# Fitting a helical minibinder to a winged helix protein

A surface rich in leucine and alanine, interrupted by a few charged and amide side chains, poses a double problem: a binder has to cover the nonpolar carbon without leaving polar groups cut off from both water and partners. Such was the site on this target, a winged helix DNA-binding domain-containing protein from Micrococcales.

Target sequence, possibly one domain of the protein: MNDDGFDPVIHPLARLRICALLDPVHHEAFATVRGLLGFTDSTLSKHIRVLIDAGYLEPTNAGRSGRRPVTLAMTRAGRESFHRHIEALNQLAGTPKETNP

Starting minibinder, 79 residues: MGSKESFSELYRRMRKAYFNIALAFLQLYAEKLAEAIRTGGDGEEVESELRELIRFLVQMIRLFVKHVEELAKKEDEES

Predicted starting complex, target first:
Amino acid sequence: MNDDGFDPVIHPLARLRICALLDPVHHEAFATVRGLLGFTDSTLSKHIRVLIDAGYLEPTNAGRSGRRPVTLAMTRAGRESFHRHIEALNQLAGTPKETNP
Amino acid sequence: MGSKESFSELYRRMRKAYFNIALAFLQLYAEKLAEAIRTGGDGEEVESELRELIRFLVQMIRLFVKHVEELAKKEDEES
Repeated sequence: MNDDGFDPVIHPLARLRICALLDPVHHEAFATVRGLLGFTDSTLSKHIRVLIDAGYLEPTNAGRSGRRPVTLAMTRAGRESFHRHIEALNQLAGTPKETNP
Repeated sequence: MGSKESFSELYRRMRKAYFNIALAFLQLYAEKLAEAIRTGGDGEEVESELRELIRFLVQMIRLFVKHVEELAKKEDEES
């Protein structure tokens, strides 16, 4: 299933972009991610649910209401899978690894 | 000691992450183009996807700059 480094949960462009926005930071506001991606609340929430169910995002019952996540954060497992996915994408072109960019 | 990232450490980690992600998205686009050629697709769909990819990469850069500015502002307020 993960023998070439690609993750089918992360591979769809919508979820790949969500992970890309979250990976460089410890967390990010739901509204910021939604705005950058041009999603509706419901569209982003559906993708977030899939990522949570896969164990890639922290469960986001940040508000006591529990209706909408306030902040989004990747789990360690999510970052590891995303980094493998990114590395696999970068290896497709045979890109030489540059040191100290 | 070592429990908190300094501004410089966070900046370098974020810069490296954004660079690697941008490269990966460019490679993903190259693969989508190659697949479209193999299956007889035309270039209009791939060009539209390239435009969306570039827009997304610009938005990621803007988010990166916003986070750097917020961190710099917090350091000024502390001192």

All structures and effects on binding described here were computed, and none was measured. A script chose the swaps, and each variant was made from, and compared with, the incumbent, the best design up to that point.

Two binder helices formed the starting interface. Helix 1 ran from the target's loop residue P24 across to its helical stretch from F82 to A93, while helix 2 covered target L21, L36 and L37. Both reached target R17 and A20.

## The rim near target V25 and E28

The first variant, H to F at position 67, was predicted to weaken binding greatly. Binder H67 had rested against target V25 and hydrogen-bonded to target E28; with phenylalanine there, the binder could not be placed with confidence. Phenylalanine keeps a flat ring but lacks histidine's nitrogens, so losing the partner for E28 was a plausible cause.

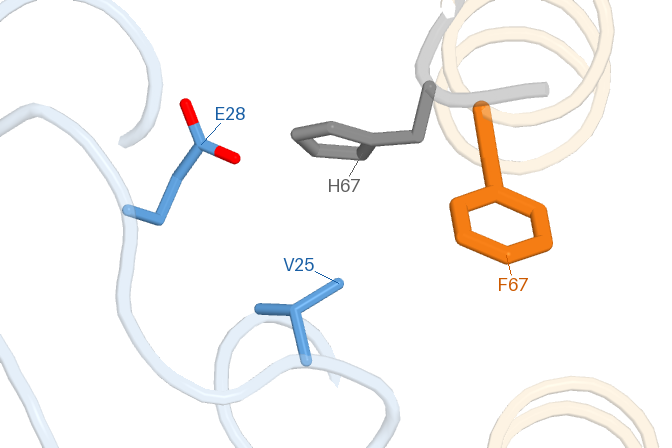
H to F at position 67, overlaid on the earlier design's pose near target V25 and E28, with the old side chain gray, the new one orange and target residues blue. Throughout, dashed lines are the polar contacts of just the one model drawn; the text goes by what most predictions agree on, which may be fewer bonds.

## The middle of helix 1

Swapping F to Y at position 25 brought a large predicted loss. Binder F25 had lain against target L16, R17 and A20, and the variant had no reliable docking arrangement. Tyrosine adds only a hydroxyl, which suggests that the ring's tip had either no spare room or no partner for a polar group.

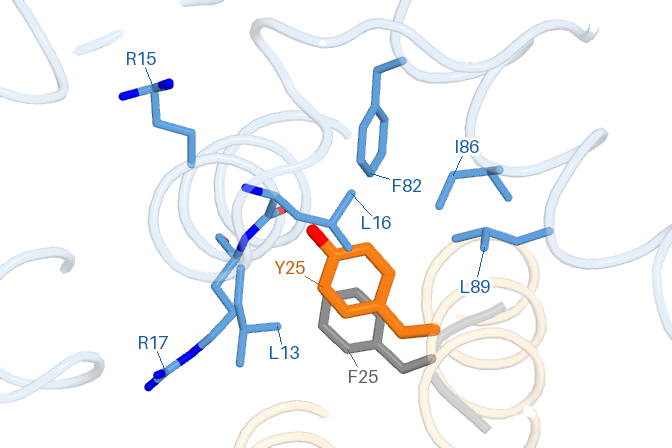
F to Y at position 25, overlaid on the earlier design's pose among target L13, L16, R17, F82, I86 and L89.

With A to L at position 24, the design came out far behind in the prediction. Binder A24 had nestled against target I86 and L89, its backbone hydrogen-bonded to target N90. The variant's placement was uncertain, but leucine, though suitably nonpolar, was probably too bulky for helices this close together.

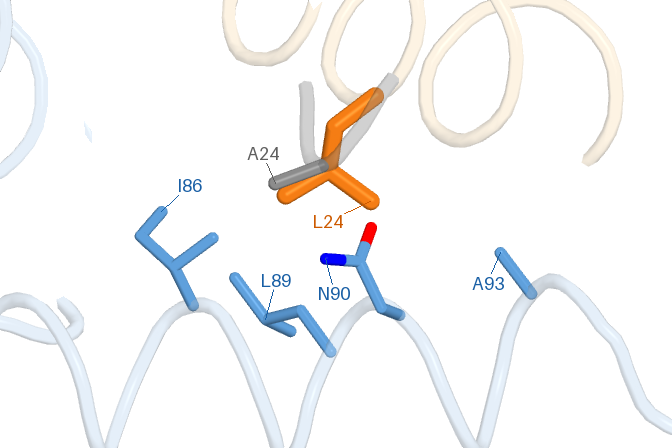
A to L at position 24, beside target I86, L89, N90 and A93.

Predicted affinity was also much lower for A to R at position 24. No dependable interface replaced the alanine's contacts with target I86, L89 and N90. Arginine likely posed the same size problem, with the added cost of a charge beside nonpolar side chains.

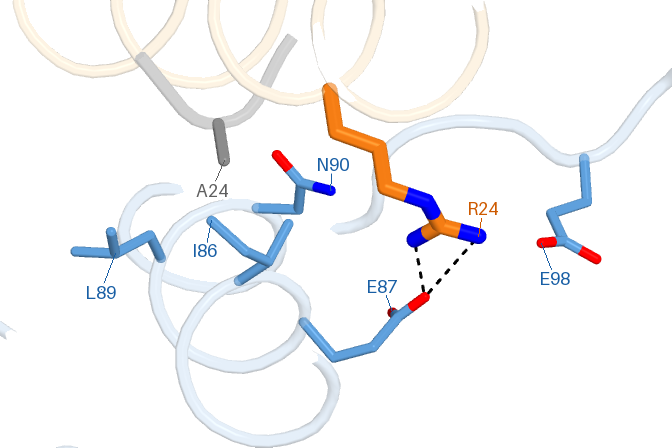
A to R at position 24, with target I86, E87, L89, N90 and E98.

## Helix 2 beside target L36

The swap of L to Y at position 63 made the design less likely to bind, by the model, though the loss was smaller than the preceding ones. Binder L63 had met target L36, leucine against leucine. A longer, rigid ring with a polar tip may have fitted that contact poorly, but the variant gave no trustworthy structure to check. The starting design remained the incumbent.

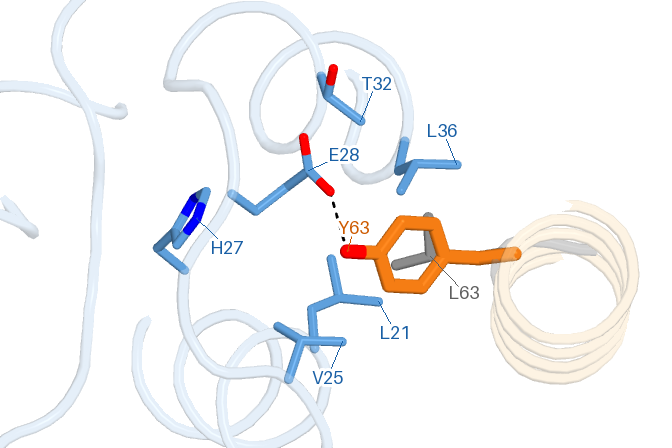
L to Y at position 63, near target L21, V25, E28, T32 and L36.

## In and around the two-helix face

The next variant combined L to M at position 23 with V to N at position 58, and it came out ahead in the prediction. Binder residue 23 only grazed target N90 before and after, and neither residue at 58 held a steady target contact.

The differences lay elsewhere. Binder M14, Y29 and M60 gained contacts with target P24, L13 and L21, respectively, while binder Y18 and I21 left target P24 and binder Q27 left target L89. The helices may have settled differently, but the swapped residues' own contacts did not explain the gain, and neither swap could be credited alone. Both were carried forward in the new incumbent.

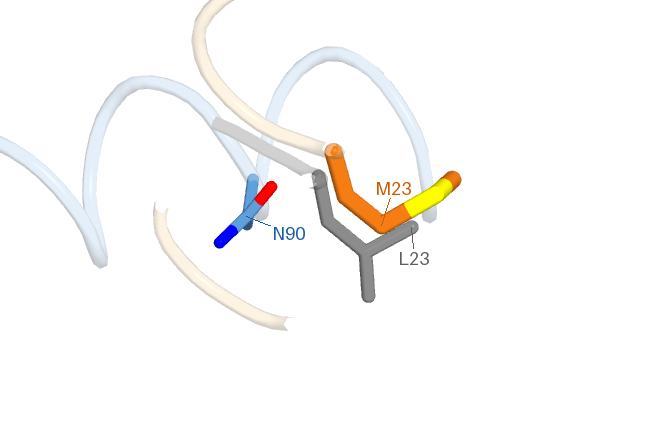
L to M at position 23, next to target N90.

A large predicted loss followed from Q to T at position 27 together with M to V at position 60. In the incumbent, binder Q27 touched target L92 and A93, and binder M60 touched target A20 and L21; the variant found no convincing position. Both replacements are shorter and branch near the backbone, so either could have cost reach or helix stability.

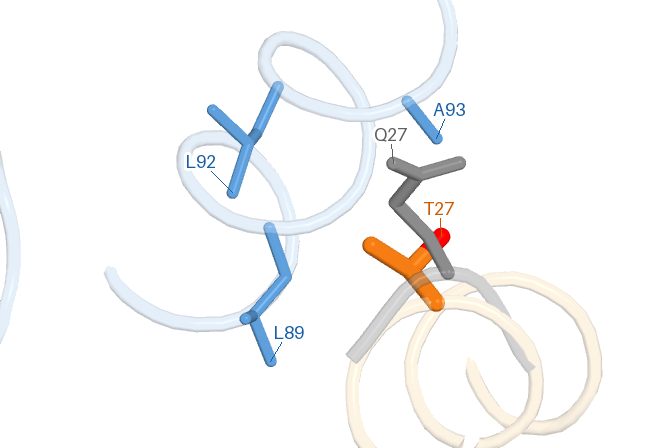
Q to T at position 27, with target L89, L92 and A93.

Pairing A to R at position 24 with Q to N at position 27 was predicted to weaken binding sharply. The old residues had covered target I86, L89, L92 and A93, and the new ones could not be located reliably. Arginine at 24 had already caused a large loss alone and may have been enough here, so little could be learned about the asparagine.

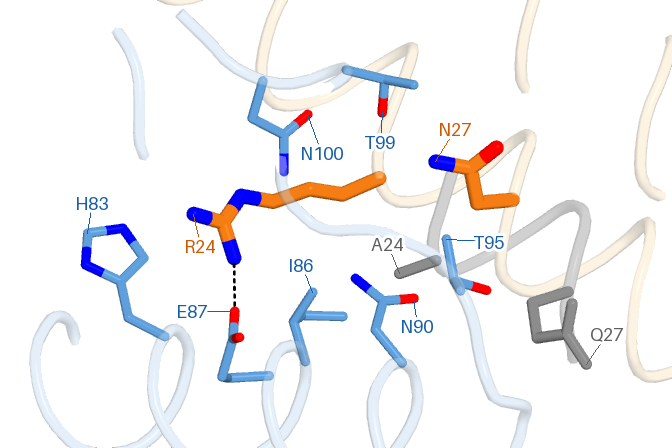
A to R at position 24 and Q to N at position 27, with target residues including H83, I86, E87 and N90.

The variant with F to H at position 64 fell far behind in the prediction. Binder F64 had no persistent target contact, yet replacing it left the whole complex uncertain, so the contacts offered no explanation. Perhaps the phenylalanine supported the binder's own helical packing in a way the more polar histidine could not.

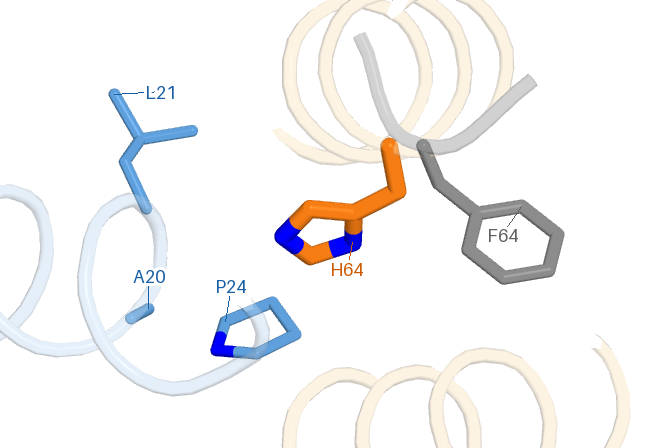
F to H at position 64, shown with target A20, L21 and P24.

## Along helix 1

Predicted affinity dropped steeply with E to I at position 5 plus A to D at position 24. Binder E5 sat in a loop with no lasting hold on the target, whereas A24 lay against target I86 and L89. No clear binding mode emerged. A carboxylate against those nonpolar residues was the likelier cause, in keeping with the other swaps at 24, although this variant did not isolate it.

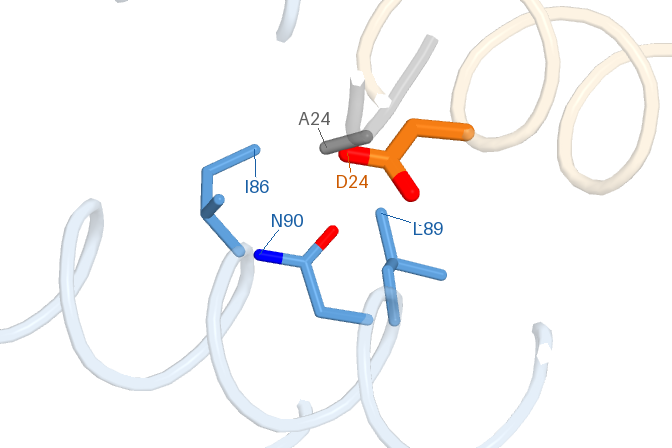
A to D at position 24, beside target I86, L89 and N90.

Together, M to Y at position 14 and F to I at position 25 left the design much less likely to bind, by the model. Binder M14 had touched target P24, and F25 had spanned target L13, L16 and R17; the variant's contacts could not be trusted. Isoleucine may have failed to fill the ring's space, though the tyrosine at 14 could also have contributed.

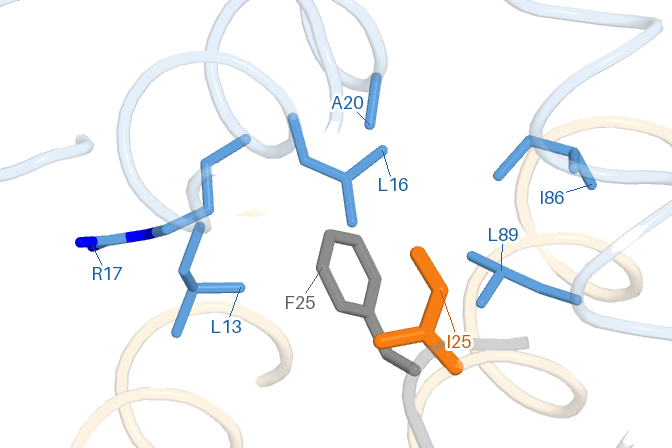
F to I at position 25, among target L13, L16, R17, A20, I86 and L89.

For A to H at position 17, the result was a large predicted loss. Binder A17 had sat directly against target P24, and the histidine variant had no well-defined placement. As at position 24, a methyl group may have been all that fitted. None of these variants displaced the incumbent carrying M23 and N58.

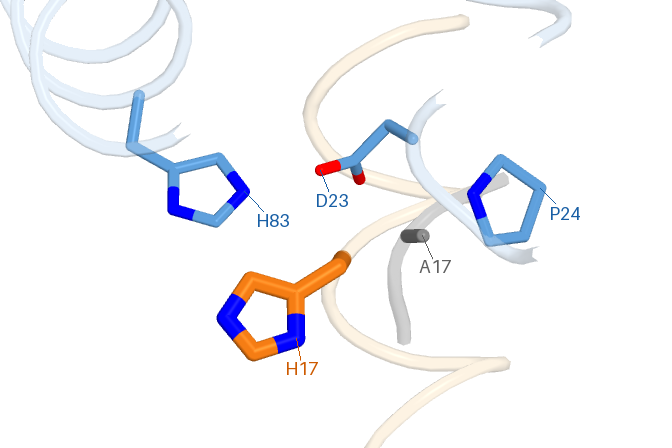
A to H at position 17, near target D23, P24 and H83.

## The flanks at target L36 and N90

Changing Q to I at position 59 was predicted to strengthen binding. Both residues contacted target L36, but isoleucine offered it a hydrocarbon surface in place of an amide, probably a better match. Elsewhere, binder Y18 and I21 returned to target P24. Binder R13 lost a hydrogen bond to that proline's backbone, M14 lost its contact with the same residue, and binder Y29 left target L13. This variant became the incumbent.

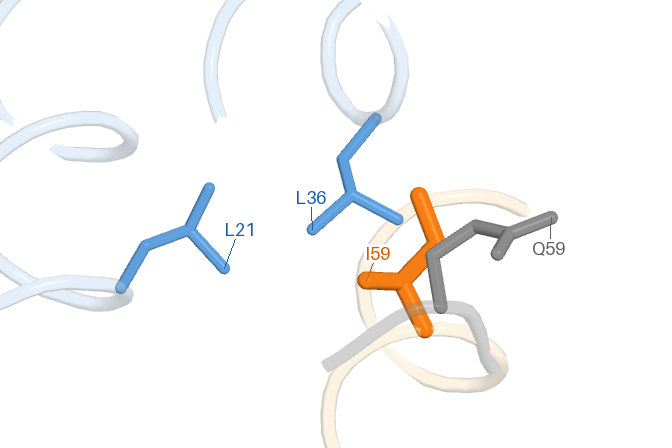
Q to I at position 59, with target L21 and L36.

On its own, Q to N at position 27 gave a predicted gain and was kept. In this incumbent, binder Q27 simply leaned on target N90. Asparagine hydrogen-bonded both to N90 and to the backbone of target L89, and it touched target A93. Being one methylene shorter apparently put the amide where its partners were. Binder L53 also gained a contact with target L13, while binder H67 lost its contact with target V25. The result pointed to arginine as the problem in the earlier pairing, although the background sequence differed.

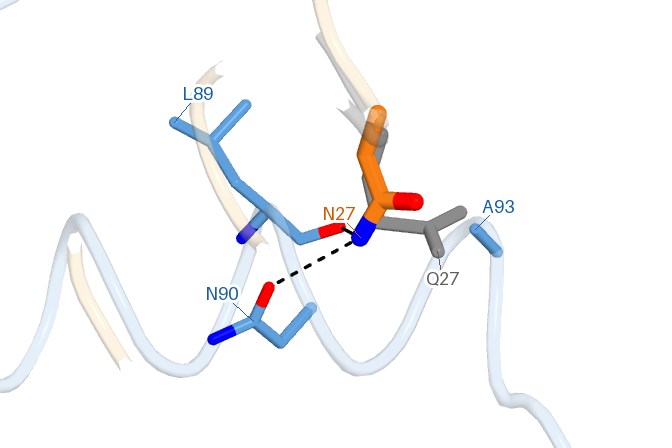
Q to N at position 27, beside target L89, N90 and A93.

## The target loop around P24

Swapping L to E at position 10 left predicted affinity essentially unchanged. Binder L10 had made no steady target contact, and glutamate merely brushed target H26, while binder H67 regained target V25. This peripheral position seemed to accept a charge without profiting from it, and the incumbent stood.

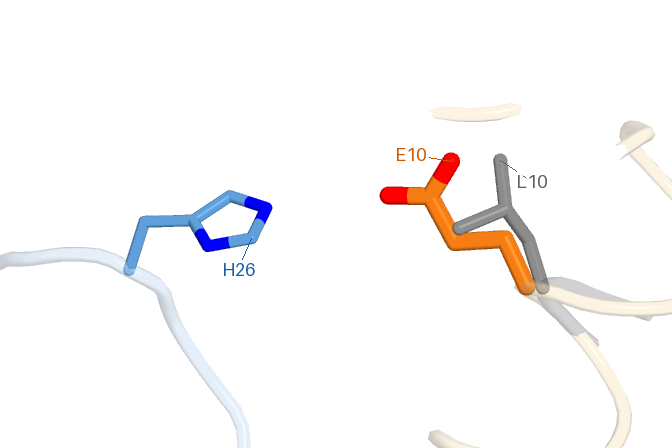
L to E at position 10, near target H26.

With Y to L at position 18, predicted affinity was far lower. Binder Y18 had lain against target P24, whereas leucine had no consistent target contact. Binder I21, F25 and L53 also lost contacts with target P24, A20 and L13, respectively. New contacts from binder M14 to target P24, and from binder L63 to target L21 and E28, evidently did not compensate. Aromatic rings pair well with proline, and losing that pairing may have shifted the wider interface.

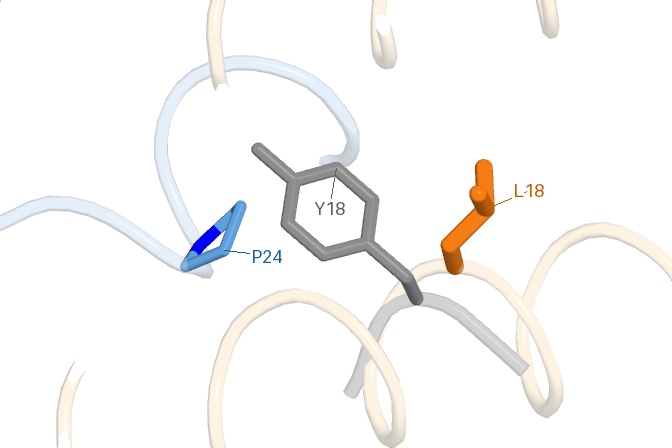
Y to L at position 18, next to target P24.

## The whole interface

The best design carried four swaps: L to M at position 23, Q to N at position 27, V to N at position 58 and Q to I at position 59. It came out far ahead of the start in the prediction, with a confidently modelled interface. In it, binder E52 formed a salt bridge with target R17, while binder R55 hydrogen-bonded to the backbone of target L36 despite lying near the like charge of R17.

Final sequence: MGSKESFSELYRRMRKAYFNIAMAFLNLYAEKLAEAIRTGGDGEEVESELRELIRFLNIMIRLFVKHVEELAKKEDEES

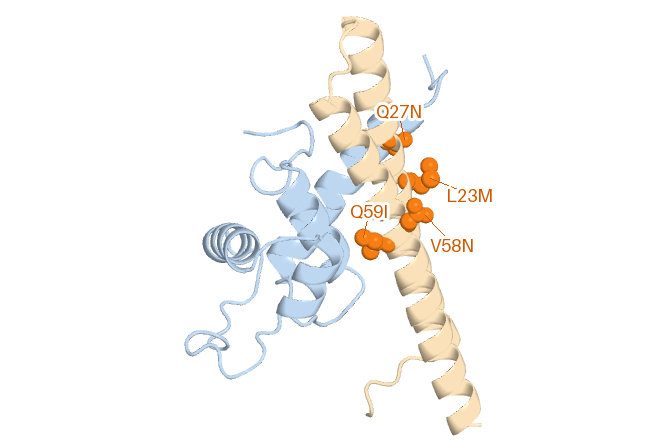
The whole final complex, with the target pale blue, the binder pale orange and the side chains that differ from the start as orange spheres.

The predictions favored a closely fitted nonpolar center with well-placed polar groups at its edges. Binder I21, F25, F56 and M60 covered the patch around target A20, though only F25 was tested alone. Alanine was preferred at binder positions 17 and 24, tyrosine at 18 against target P24, and aliphatic side chains at 59 and 63 against target L36. At the edges, the model favored a short amide at 27 for target L89 and N90, and histidine at 67 over a ring unable to hydrogen-bond.

The predictions argued against bulk at either alanine, charge at 24, a hydroxyl on the ring at 25, and tyrosine at 63. They also favored leaving binder F64 intact, even though it made no steady contact with the target.